A tryptophan set in a helix is the most distinctive residue of this site on 2,3-bisphosphoglycerate-dependent phosphoglycerate mutase from Blochmanniella pennsylvanica. The binder is a nanobody, numbered sequentially along its chain rather than by an antibody scheme. All structures and outcomes here come from computation, and none from a laboratory measurement.

Target sequence: MHITKLVLIRHGESQWNKENRFTGWVDVDLSEKGRSEAQCAGRILKKNGFFFNYGYTSVLKRAIHTLWIILDQLDQAWLPIEKSWRLNERHYGALQGLNKDEAIKEYGYKTIQKWRRSFNVIPPNICGGNNQFIATNDNRYANISTDELPSSESLELTLKRVIPYWNQSIIPHIKKGQTIIIVAHGNSIRAIIKFLNHLNESEIFQINVPTGVPLIYEFDKKANTVQHYYLK

Starting nanobody: QLQLVESGGGLVQAGGSLRLSCTASGSLFLWGWFRQGPGKEREFVAYIIVINGIKYYADSVKGRFTISRDNAKNTLYLQMNSLKSEDTAVYYCAALSVENPNKPVWGKGTRVTVSS

Backbone model:
């Protein structure tokens, strides 16, 4: 019986995860602990006999560096990798950089939870949906139309840019029987989990995606999900 | 209801300084200045995130303009130094409230003219 494996990993701890700040599209790097988490993930994958055919990640350095560290442990630095903004974290608009505890103290727990955990609520930003301040001046996004490039996202809007990319670019490799690694972010991985597990809007908020822990999905030869589990 | 009132615009010679003020009547999440020059689209100048005081500046004004606020007076300032003819514009105070954070409120604007 042929089983194809997908590995999903949330990047290791970033400096702003350590500081309890909204991060989103700000290009913050891994903390020292986050680098150790990536090394540990690579060793666990090697111990379990993983060998990848293709890799995916975002265009944010914390995810890219996590993938590079993992591939170095696997002696697969040569692996073909596609980096896409469509795997970036949820864009948190003007919340990006704010300390979560301070924001709760200033605006109240209920307001902050509404911005964080409501499926279709968009966080505040100065220009509504237009990200003129950051994304339009960044070479990574130069070829993306301003209509597509988010300046703040609900979780729903995050899913709307992730799932088409999964269907168009990632799942064809799985259908060919290729073993794939994806290193991305909490909400972008939740989008993939929601899709694969057929979760509804309320169930997606109950998903805990720990940093640096490999989540394995197994597929049959028809690309149907057989099982999923974390490696420890 | 959030209201914004600007003041401090006027005529100034190149190399001079002006200080703009904006007084608010409500609770703000984000507060800043935009400007619209002759024949140009409205552009970002500077803003401050109220909760933590983090400031952002457009590249064209970095080192010359300083944004600050006085919490006791609920007033935002824009200190404009080393003014250039390119700084000639209508300057608008803008804010996002906590209650309606996706819809900016704009002041009526104050005109700044920099003569050569």
């Amino acid at each position: 019986m042929h089983i194809t494996k997908l590995v999903l990993i949330r990047h290791g701890e970033s400096q702003w995860n350590k500081e309890n700040r909204f991060t989103g599209w700000v290009d913050v790097d891994l903390s020292e602990k986050g680098r150790s988490e990536a090394q540990c993930a690579g060793r666990i994958l090697k111990k379990n006999g993983f060998f990848f055919n293709y890799g995916y990640t975002s265009v944010l350095k914390r995810a890219i560096h996590t993938l590079w560290i993992i591939l170095d442990q696997l002696d697969q630095a040569w692996l073909p990798i596609e980096k896409s903004w469509r795997l970036n974290e949820r864009h948190y608009g003007a919340l990006q950089g704010l300390n979560k505890d301070e924001a709760i103290k200033e605006y109240g727990y209920k307001t902050i939870q509404k911005w964080r955990r409501s499926f279709n609520v968009i966080p505040p930003n100065i220009c509504g949906g237009n990200n003129q301040f950051i994304a339009t001046n960044d070479n990574r996004y130069a070829n993306i139309s301003t209509d597509e490039l988010p300046s703040s996202e609900s979780l729903e809007l995050t899913l709307k840019r992730v799932i088409p990319y999964w269907n168009q670019s990632i799942i064809p490799h799985i259908k060919k029987g290729q073993t794939i690694i994806i290193v991305a972010h909490g909400n972008s991985i939740r989008a993939i989990i929601k899709f694969l597990n057929h979760l509804n809007e309320s169930e997606i908020f109950q998903i805990n995606v720990p940093t640096g822990v490999p989540l394995i999905y197994e597929f049959d030869k028809k690309a149907n999900t057989v099982q999923h589990y974390y490696l420890k | 209801q959030l209201q914004l009132v600007e003041s401090g615009g006027g005529l100034v010679q190149a190399g001079g300084s002006l200080r703009l003020s904006c007084t608010a009547s409500g609770s703000l999440f984000l507060w800043g200045w935009f400007r619209q020059g002759p024949g140009k689209e409205r552009e970002f100048v500077a803003y401050i995130i109220v909760i933590n005081g983090i400031k952002y500046y457009a590249d064209s004004v970095k080192g010359r303009f300083t944004i600050s606020r006085d919490n006791a007076k609920n007033t935002l300032y824009l200190q404009m130094n080393s003014l250039k003819s390119e700084d000639t514009a209508v300057y608008y105070c803008a804010a996002l409230s906590v209650e309606n954070p996706n819809k900016p409120v704009w002041g009526k604007g104050t005109r700044v003219t920099v003569s050569s």

The first variant has alanine in place of the binder's Ile51, whose contacts are unknown because the starting design cannot be placed reliably on the target. The edit is predicted to be neutral. The placement stays uncertain, and the starting design is kept.

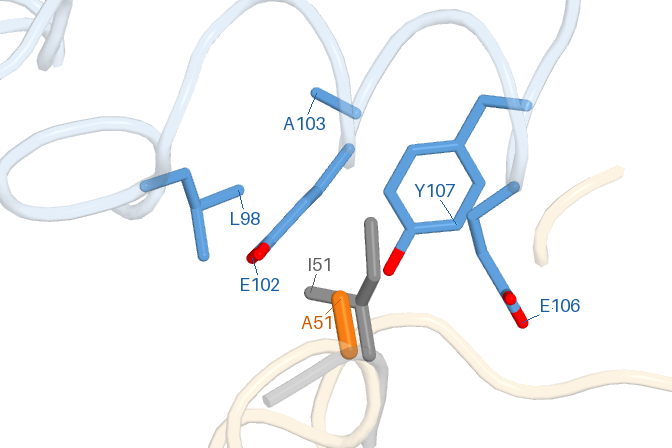
Alanine (new, orange) in place of Ile51 (old, gray), with target residues including Leu98, Glu106 and Tyr107 (blue). Each close-up shows one of several predicted models, with close polar atoms joined by dashes; the text goes by what most predictions agree on, which may be fewer bonds.

Next come tryptophan in place of Leu28, asparagine in place of Phe29, glutamate in place of Leu96 and isoleucine in place of Asn102, all without known contacts. Predicted affinity decreases. There is still no dependable structure to explain why.

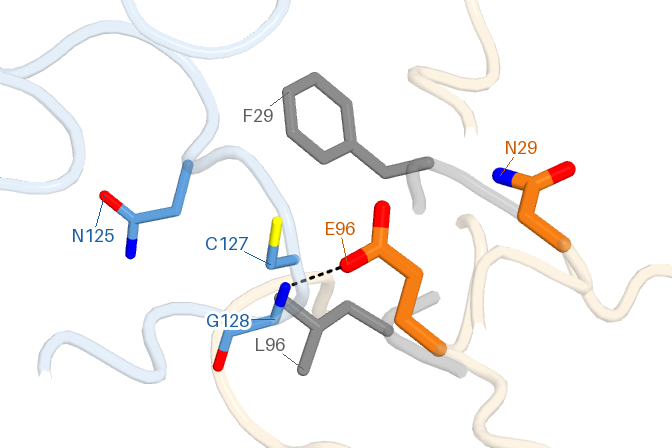
Asparagine in place of Phe29 and glutamate in place of Leu96, with the old binder overlaid on the new pose and target Asn125, Cys127 and Gly128 drawn.

The third variant puts lysine in place of Ile51, methionine in place of Tyr56 and tryptophan in place of Pro104, again with no known partners. It is predicted to be deleterious. Its position on the target is unresolved, and no single edit can be blamed.

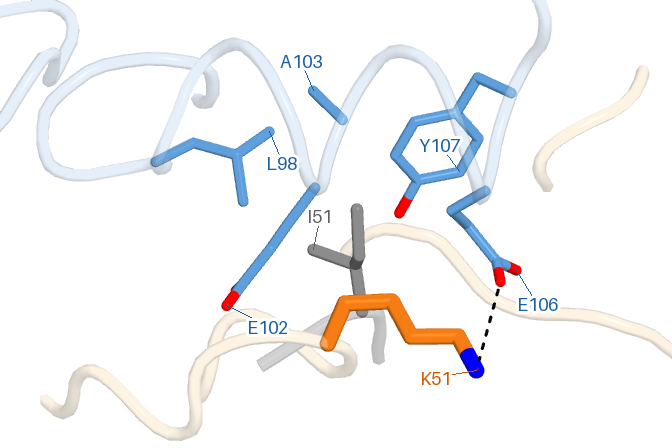
Lysine in place of Ile51, with target Glu102, Glu106 and Tyr107.

Methionine in place of Trp31, whose contacts are likewise unknown, is tried alone. Predicted affinity increases greatly, making this the best design so far. The nanobody now has a defined position, yet its Met31 makes no consistent contact with the target. The effect is probably indirect: a slimmer, more flexible side chain may let the binding loops settle differently.

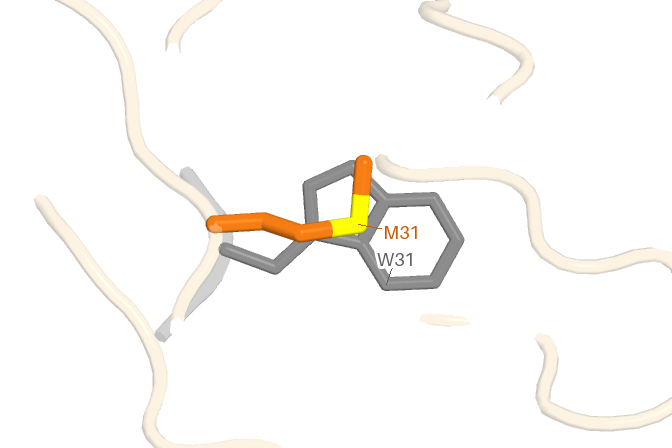
Methionine in place of Trp31, with no target residue near enough to draw.

With Met31 carried forward, the next edit is threonine in place of Leu28, which has no regular partner on the target. Predicted affinity is essentially unchanged, and the edit is set aside. Thr28 grazes target Tyr107, while gains elsewhere, such as binder Phe44 against target Ile134, may offset lost packing on target Phe133.

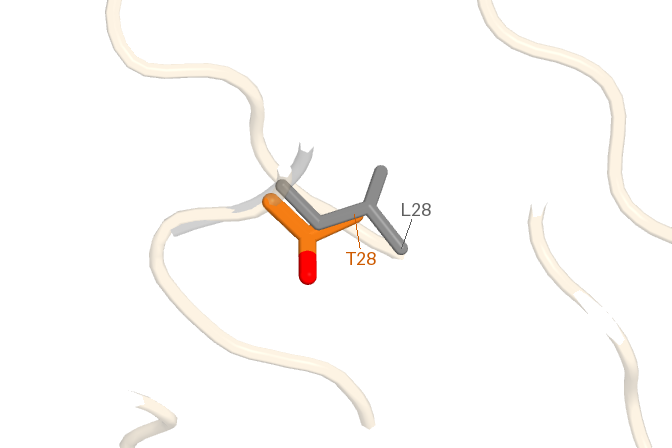
Threonine in place of Leu28, with no target residue within drawing distance.

Another variant combines glycine in place of Leu30, valine in place of Ile51, glycine in place of Asn52 and threonine in place of Lys55. Ile51 rests against target Glu106 and Tyr107, Leu30 and Asn52 brush target Ala94 and Leu98 respectively, and Lys55 has no lasting contact. The set is predicted to be neutral and is not kept. The backbones of binder Val51 and Phe29 now hydrogen-bond to target Tyr107, but binder Pro101 loses its backbone bond with target Asn125, possibly an even trade.

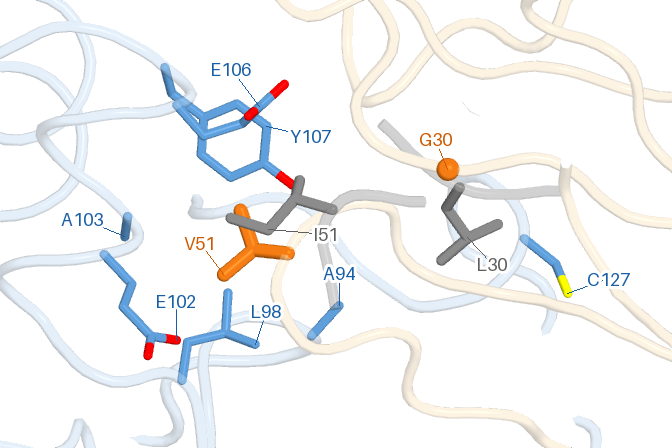
Valine in place of Ile51 and glycine in place of Leu30, with target Ala94, Leu98, Glu106 and Tyr107.

Tryptophan in place of Ala95 enlarges a binder residue that does not steadily engage the target. This is expected to reduce affinity. The tryptophan finds no partner either, so its bulk may act by displacing neighbours: among other shifts, binder Tyr47 leaves target Ile126.

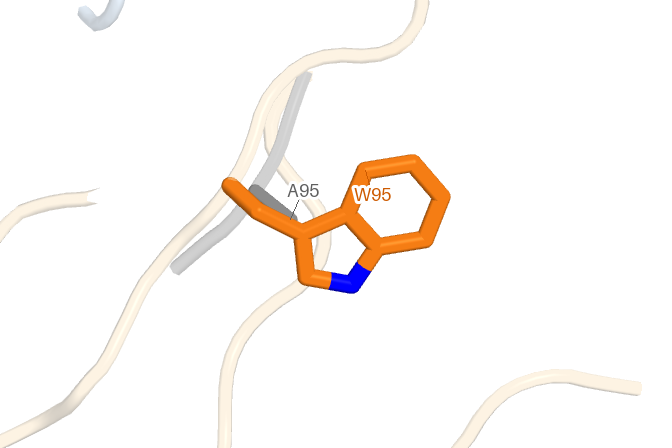
Tryptophan in place of Ala95, with no target residue close enough to show.

The eighth variant has threonine in place of Leu28, alanine in place of Ile51, glycine in place of Asn52 and leucine in place of Pro104. Of these, only Ile51 has substantial contact, with target Glu106 and Tyr107. The combination is predicted to be beneficial and becomes the best design so far. Ala51 keeps that packing, and its backbone and that of binder Phe29 hydrogen-bond to Tyr107. Binder Val50 meets target Glu106, and Leu104 just reaches target Cys127. A smaller residue at 51 plausibly lets the backbone approach the tyrosine, but the neutral valine variant has the same bonds, so they cannot be the whole explanation.

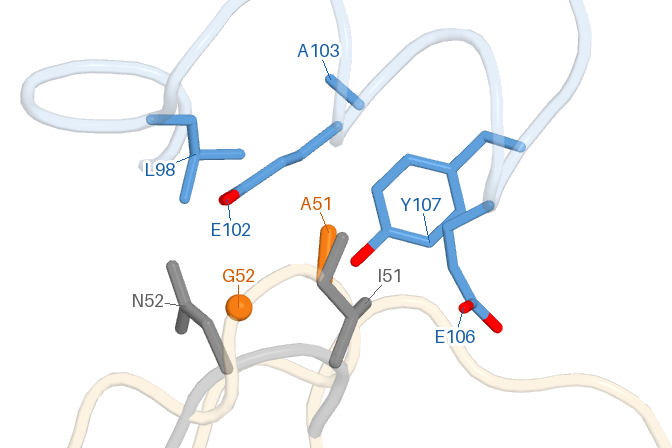
Alanine in place of Ile51 and glycine in place of Asn52, with target Glu102, Glu106 and Tyr107.

Onto this design go asparagine in place of Leu96, serine in place of Asn100 and histidine in place of Asn102. Leu96 skims target Asn125 and Ile126, Asn100 has no consistent partner, and Asn102 hydrogen-bonds to the target backbone at Ile122 and Asn125. Predicted affinity decreases. His102 keeps the bond to Ile122 and adds packing there, but neither it nor binder Pro101 bonds to Asn125, and Asn96 makes no steady contact. The hold on this target loop may be looser overall.

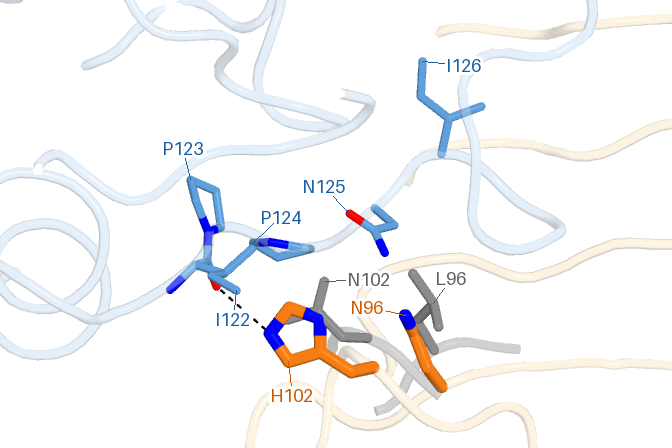
Histidine in place of Asn102 and asparagine in place of Leu96, with the target loop from Ile122 to Ile126.

Asparagine in place of Leu96 and histidine in place of Asn102 are tried again from the same design, now with glycine in place of Leu30, which lies against target Ile126. This variant is expected to enhance affinity, and all three edits enter the best design so far. His102 behaves as before, but Asn96 now packs against target Gly128. Gly30 has no regular contact, while binder Phe34, Phe44 and Tyr47 gather around target Cys127.

The bonds to target Asn125 are lost here too, so their loss alone cannot explain the previous result. Removing Leu30 may make room for the target loop, though keeping binder Asn100 could also account for the difference.

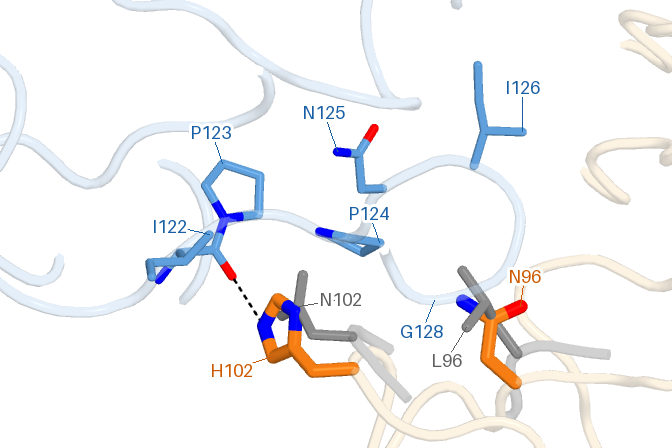
Histidine in place of Asn102 and asparagine in place of Leu96, with target Ile122, Asn125, Ile126 and Gly128.

The following variant has leucine in place of both Val50 and Ala51, which sit against target Glu106 and Tyr107, and tryptophan in place of His102, which engages target Ile122. It is predicted to be deleterious. Leu50 loses contact, and Trp102 retains the hydrogen bond without the packing. Leu51 spreads along the target helix, but the backbone bonds from binder positions 29 and 51 to Tyr107 disappear. The larger side chain may act as a spacer.

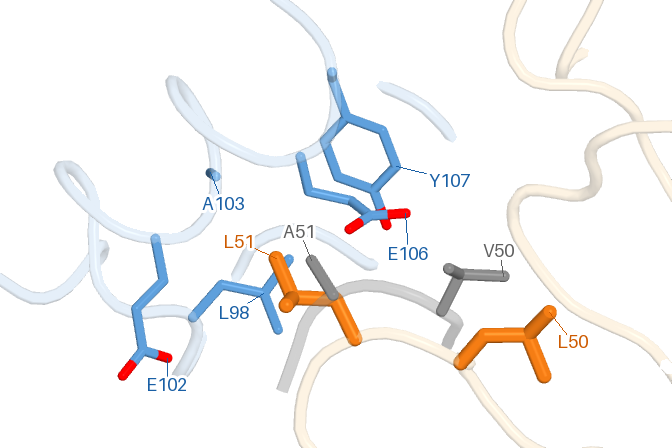
Leucine in place of Ala51 and Val50, with target Leu98, Glu106 and Tyr107.

Leucine in place of Ala51 is then joined by aspartate in place of Asn96, asparagine in place of His102 and proline in place of Leu104. The old residues touch the target at Glu106 and Tyr107, at Gly128, at Ile122 and at Cys127, respectively. Predicted affinity decreases sharply. Although Asp96 bonds to the target backbone at Cys127 and Gly128, the bonds to Tyr107 vanish again, Asn102 lacks histidine's packing, and binder Phe29 leaves target Trp115. These losses seem to outweigh the new bonds.

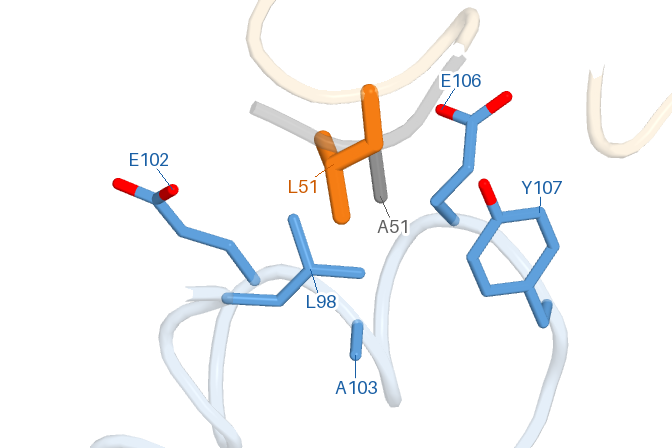
Leucine in place of Ala51, with target Leu98, Glu102, Ala103, Glu106 and Tyr107.

A related variant has isoleucine in place of Ala51, proline in place of Lys55, asparagine in place of His102 and proline in place of Leu104. Lys55 has no stable partner, and the others have the contacts just described. The set is expected to reduce affinity greatly. Ile51 covers the helix as leucine does, with the same loss of bonds to target Tyr107 and of Phe29 packing on target Trp115. The repetition suggests crowding at binder position 51, although the accompanying edits may contribute.

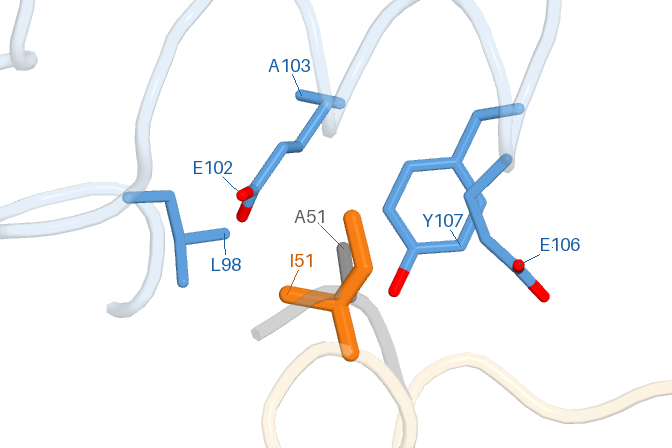
Isoleucine in place of Ala51, with target Leu98, Glu102, Ala103, Glu106 and Tyr107.

Next are tryptophan in place of Phe29, arginine in place of Gly52, aspartate in place of Val98 and leucine in place of Lys103. Phe29 nestles among target Ala94, Leu95, Tyr107, Trp115 and Pro124, and Val98 meets target Tyr107, Thr111 and Trp115. Gly52 and Lys103 make only glancing contact. The variant is predicted to be strongly deleterious. It can no longer be placed reliably, perhaps because a larger ring and a carboxylate suit this mostly nonpolar patch poorly.

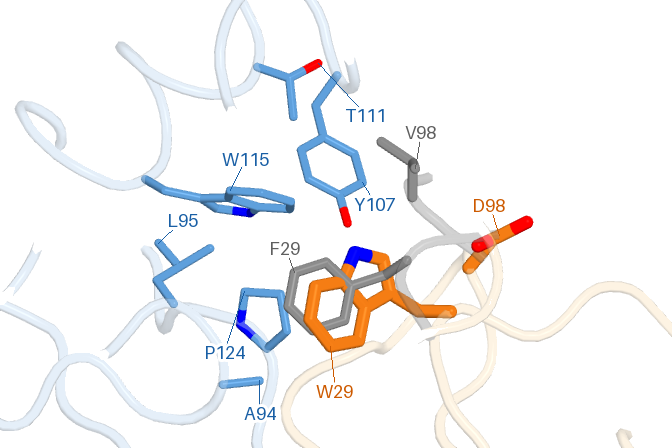
Tryptophan in place of Phe29 and aspartate in place of Val98, with target Leu95, Tyr107, Trp115 and Pro124.

Leucine in place of each of Ile49, Val50 and Val98 comes with histidine in place of Lys103. Ile49 contacts target Ala94 and Leu98, both valines adjoin target Tyr107, and Lys103 grazes target Gly128. The outcome is predicted to be neutral, so the best design so far stands. Leu49 gives up target Ala94 and binder Leu98 gives up target Thr111, while Leu50 adds a backbone bond to Tyr107. With Ala51 retained, these positions appear to tolerate similar hydrophobic side chains.

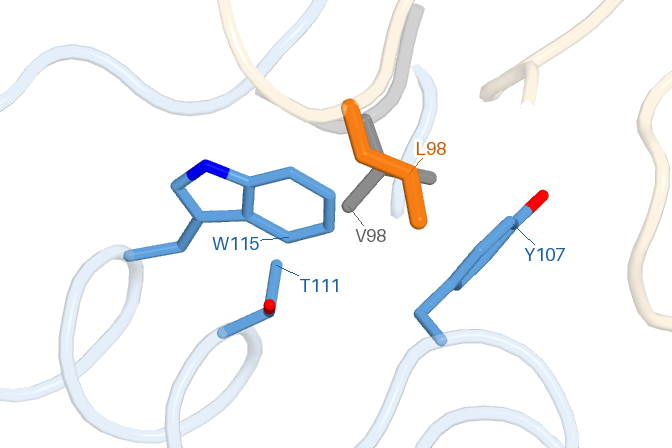
Leucine in place of Val98, with target Tyr107, Thr111 and Trp115.

A further variant has leucine in place of Tyr47, arginine in place of Val98, leucine in place of Pro101 and methionine in place of His102. Tyr47 lies on target Ile126 and Cys127, Val98 on the patch around target Trp115, Pro101 on target Pro124 and His102 on target Ile122. Predicted affinity decreases steeply. No trustworthy placement remains. As with aspartate, a charge at binder position 98 is a plausible cause, but neither variant isolates it.

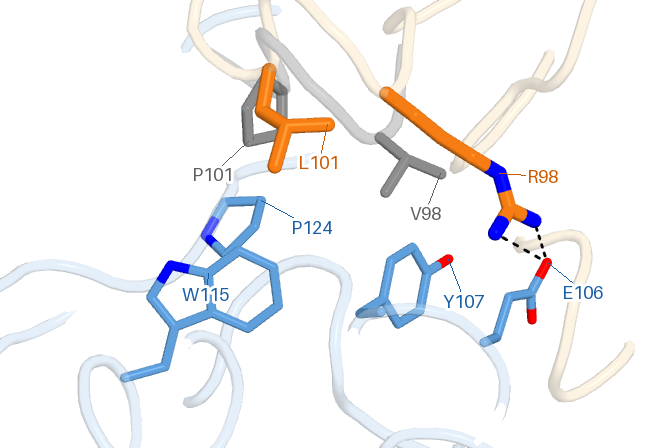
Arginine in place of Val98 and leucine in place of Pro101, with the old binder overlaid on the new pose and target Glu106, Tyr107, Trp115 and Pro124 drawn.

The best design overall is the tenth variant, with predicted affinity far above that of the start. Its edited residues are Thr28, Gly30, Met31, Ala51, Gly52, Asn96, His102 and Leu104.

Final nanobody: QLQLVESGGGLVQAGGSLRLSCTASGSTFGMGWFRQGPGKEREFVAYIIVAGGIKYYADSVKGRFTISRDNAKNTLYLQMNSLKSEDTAVYYCAANSVENPHKLVWGKGTRVTVSS

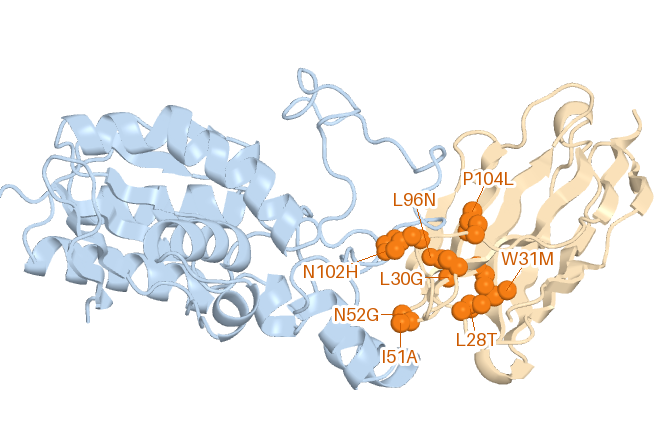
The whole final complex, with the target pale blue, the binder pale orange and side chains that differ from the start as orange spheres.

For this target, the predictions favor a binder that surrounds Tyr107. Binder Phe29 and an aliphatic residue at 98 cover that tyrosine and target Trp115, while a small residue at 51, such as alanine, accompanies backbone hydrogen bonds to the tyrosine. Aliphatic side chains at binder positions 49, 50 and 54 extend the packing to target Leu98 and Glu106.

Along the target stretch from Ile122 to Ile134, the favored design uses aromatic Phe34, Phe44, Tyr47 and Tyr56, supported by Asn96, Pro101, Leu104 and a histidine at 102 that both packs and hydrogen-bonds. Residues outside the contact surface matter too: methionine in place of Trp31 is the only edit predicted to help on its own.

The predictions argue against tryptophan at binder positions 31 and 95. Less certainly, because those edits come in groups, they also disfavor bulky residues at 51, a charge at 98 and replacing Phe29.